The surface covered by the binder lay around the active-site loop of the thiol reductase thioredoxin from Marivirga lumbricoides. It comprised an exposed tryptophan, the lysine- and arginine-bearing helix that follows, and a neighbouring loop ending at a proline. An 81-residue minibinder lay across it, using its first two helices.

Target sequence: MIELTEDNLKEIVETNDMVMVQYGATWCGNCKITKPKFRRLGDENENIKFVYVDAEKLPNSRALAEVSNLPTFAGFRNGKLVNSVAGNKPSIITDLLNEVTNN

Starting binder: GPYEGLSEEETEEAKLQQDLLDYIDWLEDKALTENVSERRFYYNISQARSYAKNFDEKFQRKVRRKLRTVIRKYERKIRNQ

A model of the two together, with the target as the first chain:
């Protein structure tokens, strides 16, 4: 899992076949609660780039998905957004991963 | 290991439960060691309650008891300022 520090998610999405993103923020409780599962899925799927983005600090990276509530999970395939889903249900992350790998 | 004898689904549920318990421990530490506003503190308490709804009532009761302790410690701290 990459914790993004530069506002360059567009480059990552364009140079990797499959990218999973968690958008979060400092002091977002559900972001902190869900991050360990997101990290574990990244460890289990080394062929897919998993990226954590602070949506308050990185506006250009935020703009690649429609981020209104946190956490928001976004999946990208071949440079294009497949889907983005907000919420804290654990199944959101796994269902989105399946959409990315099956698209 | 700690998940021996559990199905894959039971193991995943146990890890998710532990993620929430670890988060509550983190919130307690930050609330007692830093100057956390009431608004931020109670917002994060409510998010822990919301996440706990993904699990059975037995676990939800455990979370409520743990959060009650954290809330009492935080309220004692701000009352003494």
């Amino acid at each position: 899992m990459i914790e993004l520090t530069e506002d360059n998610l567009k480059e990552i999405v364009e140079t990797n076949d499959m990218v999973m993103v968690q958008y979060g923020a400092t002091w977002c409780g559900n972001c902190k609660i869900t991050k360990p599962k997101f990290r574990r899925l990244g460890d289990e799927n080394e062929n897919i780039k998993f990226v954590y983005v602070d949506a308050e600090k990185l506006p250009n990276s935020r703009a690649l998905a429609e981020v209104s509530n946190l956490p928001t999970f976004a999946g990208f395939r071949n440079g294009k957004l497949v889907n983005s889903v907000a919420g804290n249900k654990p199944s959101i992350i796994t269902d989105l991963l399946n959409e990315v790998t099956n698209n | 290991g700690p998940y021996e004898g559990l199905s894959e689904e039971e193991t995943e549920e146990a890890k998710l439960q532990q993620d929430l318990l670890d988060y509550i421990d983190w919130l307690e530490d930050k609330a007692l060691t830093e100057n956390v506003s009431e608004r931020r503190f109670y917002y994060n308490i409510s998010q822990a309650r919301s996440y706990a709804k993904n699990f059975d009532e037995k676990f939800q009761r455990k979370v409520r008891r743990k959060l009650r302790t954290v809330i009492r410690k935080y309220e004692r701290k701000i009352r003494n300022q």

All structures, and all gains, losses and neutral effects described here, were estimated by computation, not measured. Each trial was compared with the template, meaning the best design up to that point, initially the starting binder. Substitutions always refer to the binder.

## Trial 1: positions 20, 40 and 50

Leu20→Met, Arg40→Trp and Ser50→Tyr together were predicted to be deleterious. In the template, Leu20 rested against target Ile33, binder Arg40 lay on target Trp27, and Ser50 hydrogen-bonded to target Asn88. Neither Met20 nor Trp40 kept a stable contact, and Tyr50 only grazed Asn88. Binder Gln47 also lost its hold on target Gly29 and the Asn30 backbone. No single loss could be blamed, and the template was kept.

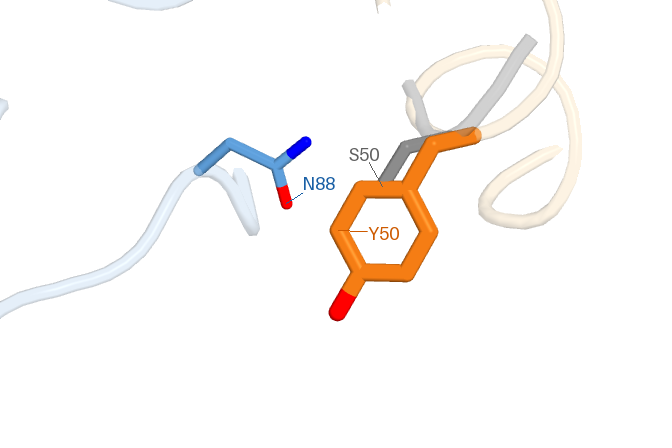
Ser50→Tyr beside target Asn88, with the old side chain in gray, the new one in orange and the target in blue. Dashes in these pictures mark polar contacts in a single prediction; the text goes by what most predictions agree on, which may be fewer bonds.

## Trial 2: positions 16, 20 and 40

With Leu16→Lys, Leu20→Tyr and Arg40→His, computed binding went down sharply. The variant could not be placed reliably on the target, so its contacts were unknown. Leu16 had lain against target Lys37 and Pro90, where another lysine might be repelled, and tyrosine might have been too large for Leu20's place on Ile33. Both explanations remained conjecture, and the variant was discarded.

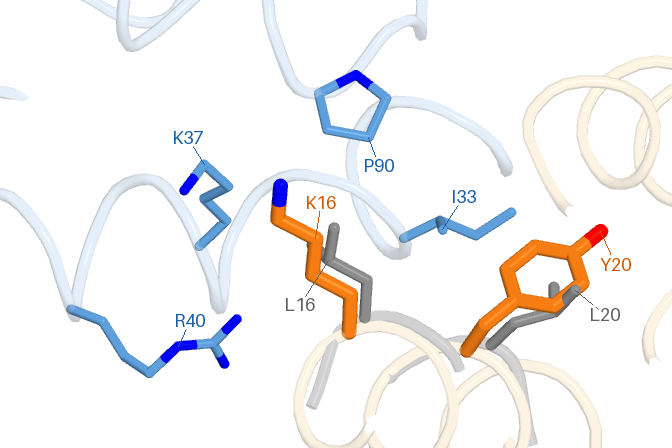
Leu16→Lys and Leu20→Tyr, laid onto the template's pose, near target Ile33, Lys37, Arg40 and Pro90.

## Trial 3: positions 26, 48 and 51

The predicted effect of Trp26→Glu, Ala48→Ser and Tyr51→Phe was positive. Trp26 had leaned on target Trp27 and Lys32, whereas Glu26 formed a salt bridge with that lysine. Phe51, lacking the tyrosine hydroxyl, kept contact with target Ile33, Asn88 and Pro90 and added Thr34. Ser48, like the alanine, only brushed Ile33. Elsewhere, binder Tyr43 settled onto Trp27, while binder Lys30 came close to the like charge of Lys32.

Charge pairing and a closer ring fit were both plausible causes, but neither was isolated. All three substitutions entered the template.

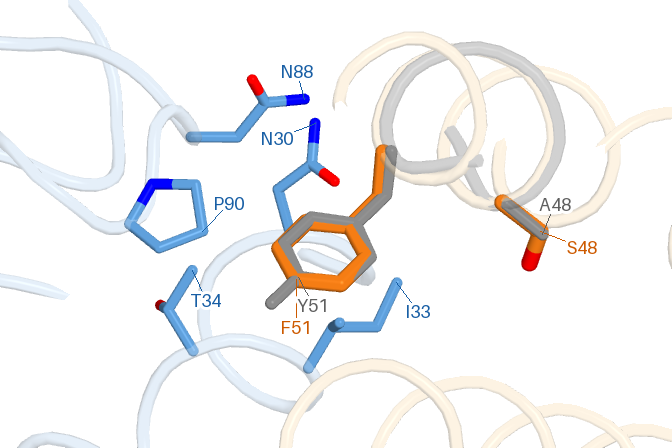
Tyr51→Phe and Ala48→Ser with target Asn30, Ile33, Thr34, Asn88 and Pro90.

## Trial 4: position 43

Tyr43→His was expected to reduce affinity. The smaller, more polar ring did not maintain tyrosine's contact with target Trp27. Hydrogen bonds from binder Asn44 to the target Gly29 backbone and from Gln47 to target Asn30 also disappeared, suggesting that the tyrosine helped seat this stretch of helix 2. Tyr43 stayed.

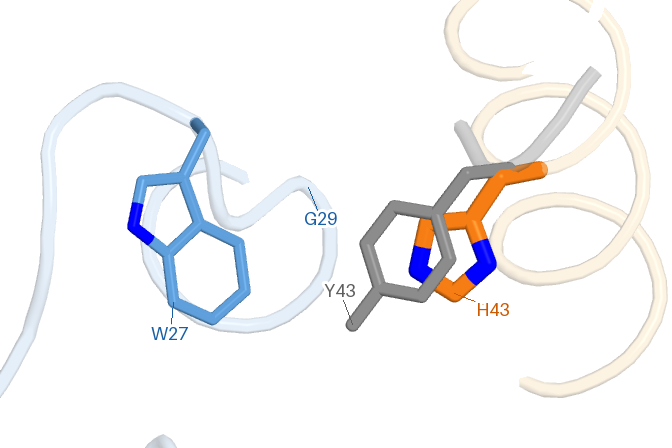
Tyr43→His near target Trp27 and Gly29.

## Trial 5: positions 12, 47 and 48

Glu12→Phe, Gln47→Tyr and Ser48→Tyr had a strongly negative predicted effect, and no trustworthy binding arrangement emerged. In the template, Glu12 paired with target Lys37 and Arg40, and Gln47 hydrogen-bonded to target Asn30. Phenylalanine cannot form salt bridges, and two adjacent tyrosines may have crowded the interface, though the cause could not be established. None was retained.

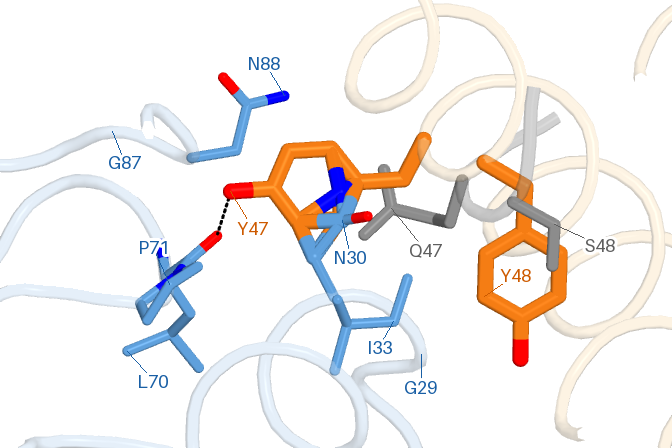
Gln47→Tyr and Ser48→Tyr with target residues including Gly29, Asn30, Ile33 and Asn88.

## Trial 6: position 49

Arg49→Tyr was predicted to be neutral. Neither side chain at this helix 2 position made lasting contact with the target, which probably explained why exchanging a charge for a ring mattered so little. The template kept its arginine.

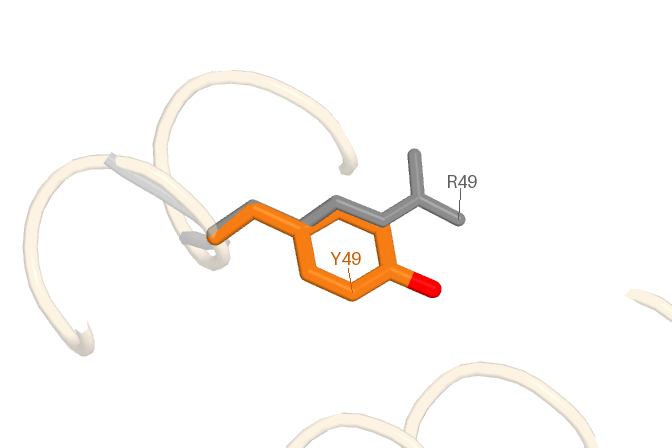
Arg49→Tyr, with no target residue close enough to be drawn.

## Trial 7: positions 15, 19 and 20

Computed binding fell steeply with Lys15→Trp, Asp19→Val and Leu20→Met. Trp15 spread over target Pro36, Lys37 and Arg40, where the lysine had touched only Arg40. Val19 met target Ile33 and Pro36 but forfeited the aspartate's salt bridge to Arg40. Met20 again failed to hold Ile33, binder Leu16 left Lys37, and Gln47 slipped from Gly29 and the Asn30 backbone. The added nonpolar contact apparently could not repay these losses, and the template stood.

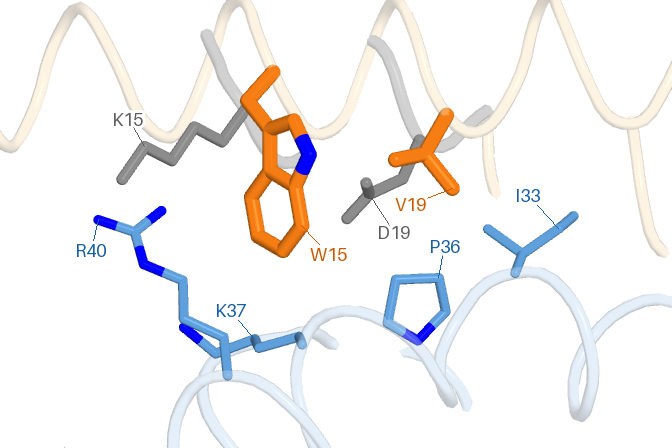
Asp19→Val and Lys15→Trp facing target Ile33, Pro36, Lys37 and Arg40.

## Trial 8: position 16

Leu16→Glu was predicted to be beneficial. Glutamate preserved the leucine's packing against target Lys37 and Pro90 and added a salt bridge to Lys37. Its two methylene groups can supply nonpolar contact while its carboxylate reaches the lysine's charged tip, a combination that probably accounted for the gain. Glu16 was carried forward.

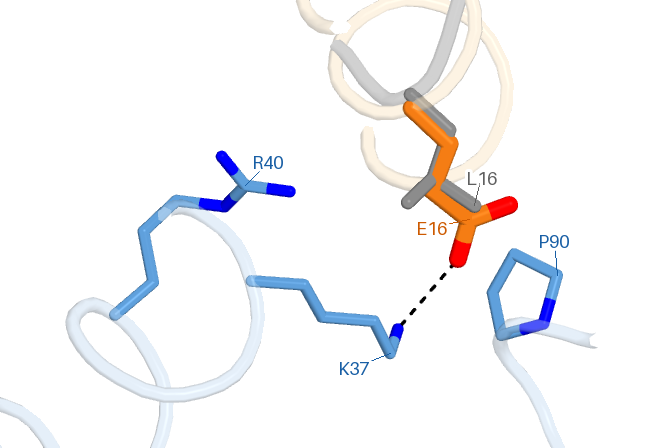
Leu16→Glu beside target Lys37, Arg40 and Pro90.

## Trial 9: position 64

Arg64→Glu left computed binding essentially unchanged. The position lay on helix 3, and neither residue engaged the target. A charge reversal away from the interface seemed to offer nothing, so Arg64 remained.

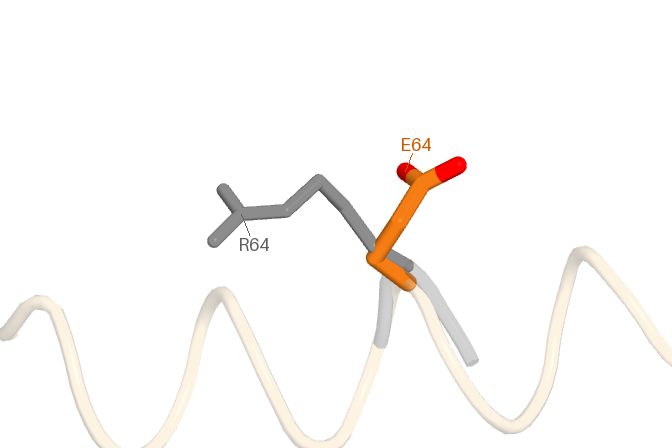
Arg64→Glu, too far from the target for any of its residues to appear.

## Trial 10: positions 16, 19 and 54

Glu16→Asp, Asp19→Ser and Asn54→Gln were expected to reduce affinity greatly. Asp16 formed salt bridges with target Lys37 and Arg40 and still touched Pro90, but no longer packed along Lys37. Ser19 gave up the aspartate's bridge to Arg40 and its firm contact with Pro36. Asn54 had hydrogen-bonded to target Asn88 and rested on Lys89 and Pro90, all of which the longer glutamine merely skimmed.

Binder Ser50 also lost its bond to Asn88, and like charges approached each other: binder Glu12 with target Glu44, and binder Lys15 with target Arg40. Even conservative exchanges appeared able to disturb the fit when combined. The set was rejected.

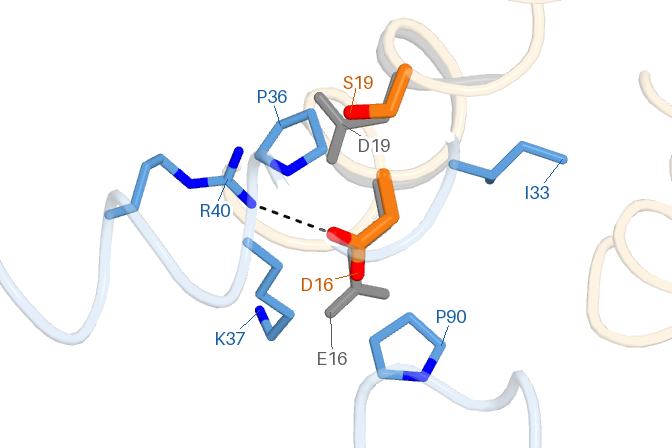
Glu16→Asp and Asp19→Ser with target Ile33, Pro36, Lys37, Arg40 and Pro90.

## Trial 11: position 50

The predicted effect of Ser50→Asp was negligible. Both residues hydrogen-bonded to target Asn88, so either small polar side chain seemed adequate, and the added charge found no salt-bridge partner. Serine was kept.

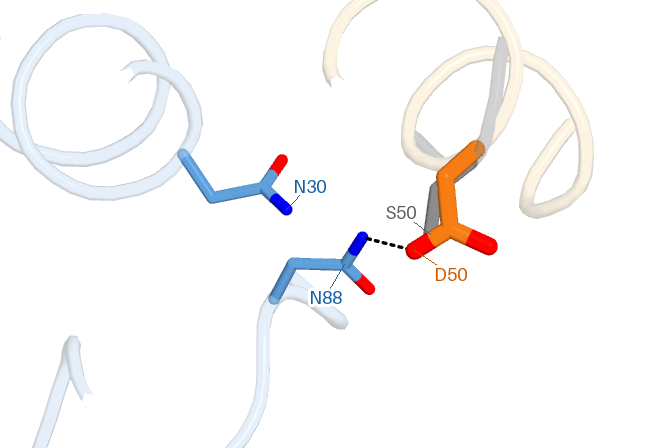
Ser50→Asp near target Asn30 and Asn88.

## Trial 12: position 47

On its own, Gln47→Tyr was predicted to be deleterious. The ring still lay against target Gly29 and Asn30 but lacked glutamine's hydrogen bonds to the Asn30 backbone and side chain. Binder Tyr43 also left Trp27, and Asn54 lost its bond to Asn88. Covering this spot seemed insufficient without the amide's hydrogen bonds, and Gln47 stayed.

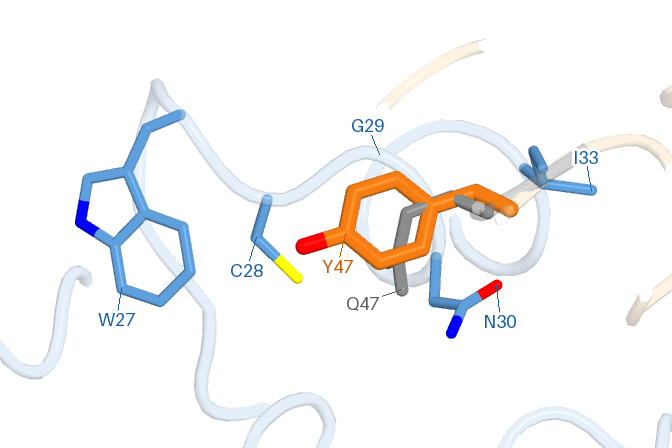
Gln47→Tyr against target Trp27, Cys28, Gly29, Asn30 and Ile33.

## Trial 13: position 30

For Lys30→Glu, the predicted effect was neutral. A like-charge encounter with target Lys32 became a salt bridge, so the contacts did not explain the lack of gain. Possibly Lys32, already paired with binder Glu26, had little use for a second partner. The template retained Lys30.

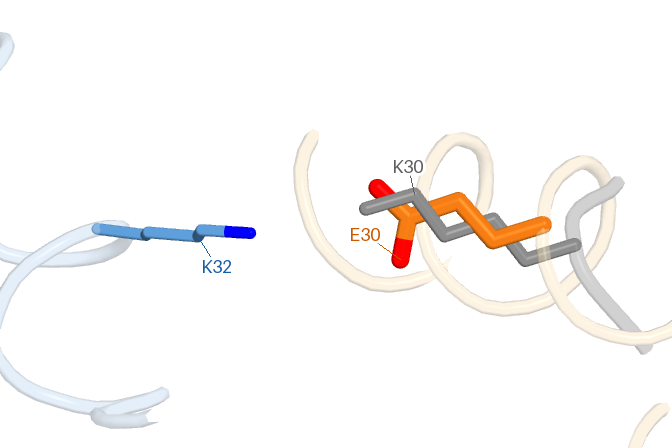
Lys30→Glu beside target Lys32.

## Trial 14: position 51

Phe51→Leu sent computed binding far down. Phenylalanine had spanned target Ile33, Thr34, Asn88 and Pro90, whereas leucine reached only Ile33 and Asn88. Binder Gln47 lost Gly29 and its bond to the Asn30 backbone, and Asn54 its bond to Asn88. Hydrophobicity alone appeared inadequate: a broad ring was probably needed to fill the site and steady its neighbours. Phe51 was preserved.

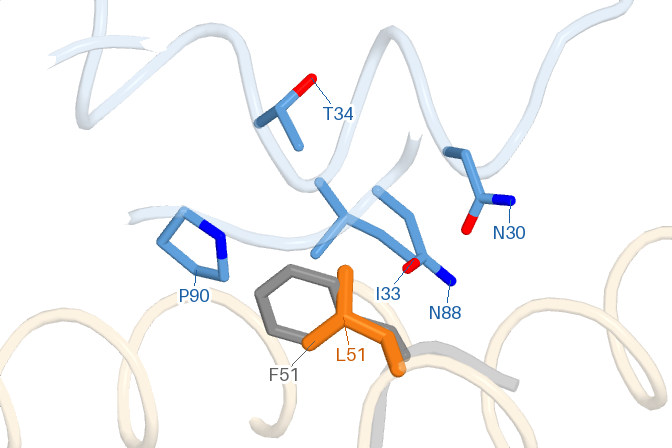
Phe51→Leu among target Asn30, Ile33, Thr34, Asn88 and Pro90.

## Trial 15: positions 12, 20 and 51

Glu12→Asp, Leu20→His and Phe51→Tyr together had a negative predicted effect. The shorter Asp12 lost the salt bridges to target Lys37 and Arg40, only just reaching the former. His20 maintained contact with target Ile33, though with a more polar surface than leucine's, and Tyr51 kept the ring's contacts except Thr34. The lost bridges were a plausible but unproven cause. The template was unchanged.

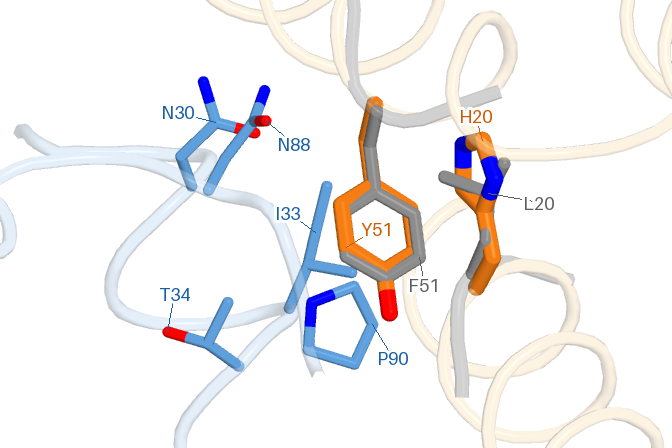
Phe51→Tyr and Leu20→His with target Asn30, Ile33, Thr34, Asn88 and Pro90.

## Trial 16: position 47

Computed binding went down with Gln47→Lys. Lysine touched target Asn30 but made none of glutamine's hydrogen bonds, and both this position and binder Tyr23 lost contact with target Gly29. An amide can donate and accept hydrogen bonds, whereas a charged amine only donates. As with tyrosine, the missing bonds probably mattered, and glutamine remained.

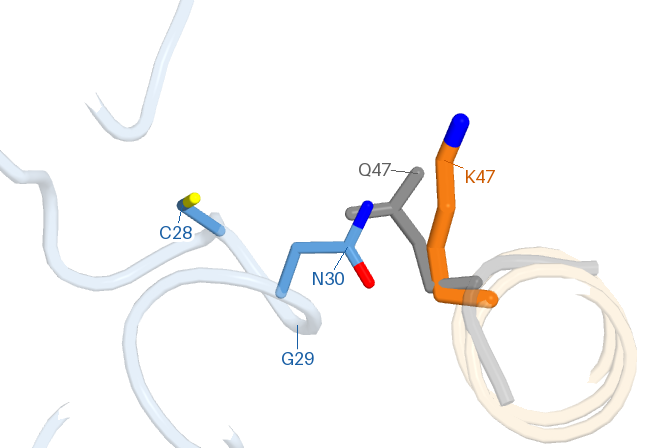
Gln47→Lys near target Cys28, Gly29 and Asn30.

## Trial 17: positions 40, 44 and 51

Arg40→His, Asn44→Ala and Phe51→Tyr were jointly predicted to be neutral. His40 lost the arginine's contact with target Trp27, and Ala44 dropped what were by then only glancing contacts with Trp27 and Gly29. Tyr51 touched target Ile33, Thr34 and Pro90 but not Asn88. Barring compensation among them, binder positions 40 and 44 seemed to contribute little, and position 51 to accept either ring. The variant was not adopted.

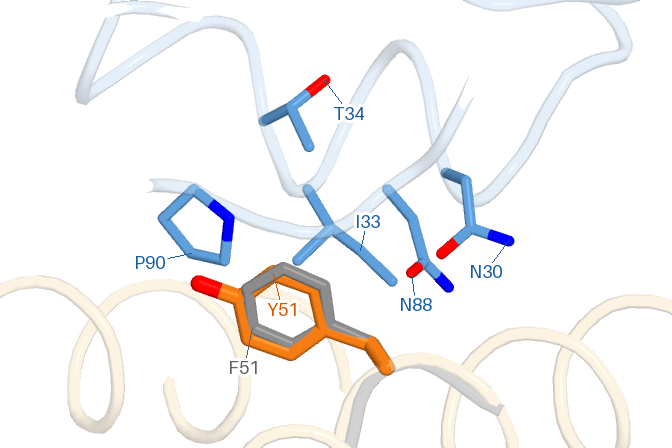
Phe51→Tyr with target Asn30, Ile33, Thr34, Asn88 and Pro90.

## The resulting design

The best design was the template established in trial 8, carrying Leu16→Glu, Trp26→Glu, Ala48→Ser and Tyr51→Phe. It was predicted to bind far better than the starting binder, with a confidently modelled interface.

Final binder: GPYEGLSEEETEEAKEQQDLLDYIDELEDKALTENVSERRFYYNISQSRSFAKNFDEKFQRKVRRKLRTVIRKYERKIRNQ

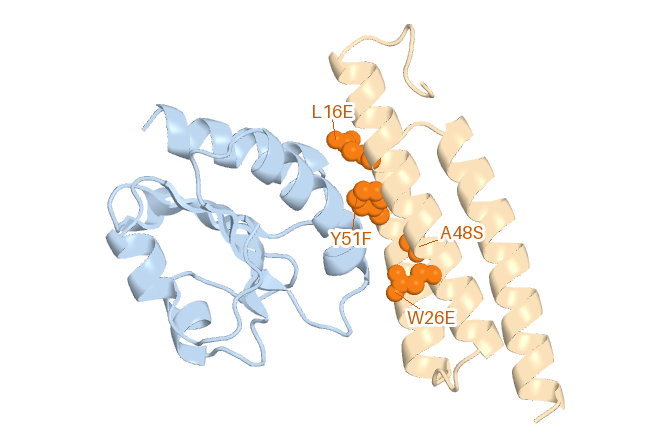
The whole final complex, with the target in pale blue, the binder in pale orange and the side chains that differ from the start as orange spheres.

## What the target wants from a binder

The predictions favored an aromatic ring at binder position 51, set among target Ile33, Thr34, Asn88 and Pro90. Phenylalanine served, tyrosine appeared tolerable, and leucine was very costly. They also favored glutamine at 47, hydrogen-bonded to target Asn30, over tyrosine or lysine, and tyrosine over histidine at 43, against target Trp27.

Along helix 1, they favored acids facing the target's basic residues. The clearest evidence was for Glu16, which both packed and paired with Lys37. Glu12 and Asp19, bridging Lys37 and Arg40 between them, and Glu26, paired with Lys32, were supported only by combined trials. So were Leu20 on target Ile33 and Asn54 beside Asn88. Position 50 accepted serine or aspartate, while binder Tyr23 lay over Gly29, Lys32 and Ile33 but was never varied.

The changes to avoid, by these predictions, were shrinking the rings at 43 and 51, giving up the amide at 47, and combinations that broke the salt bridges of positions 12 or 19. Extra negative charge was not useful in itself, since acids at 30, 50 and 64 brought no computed gain.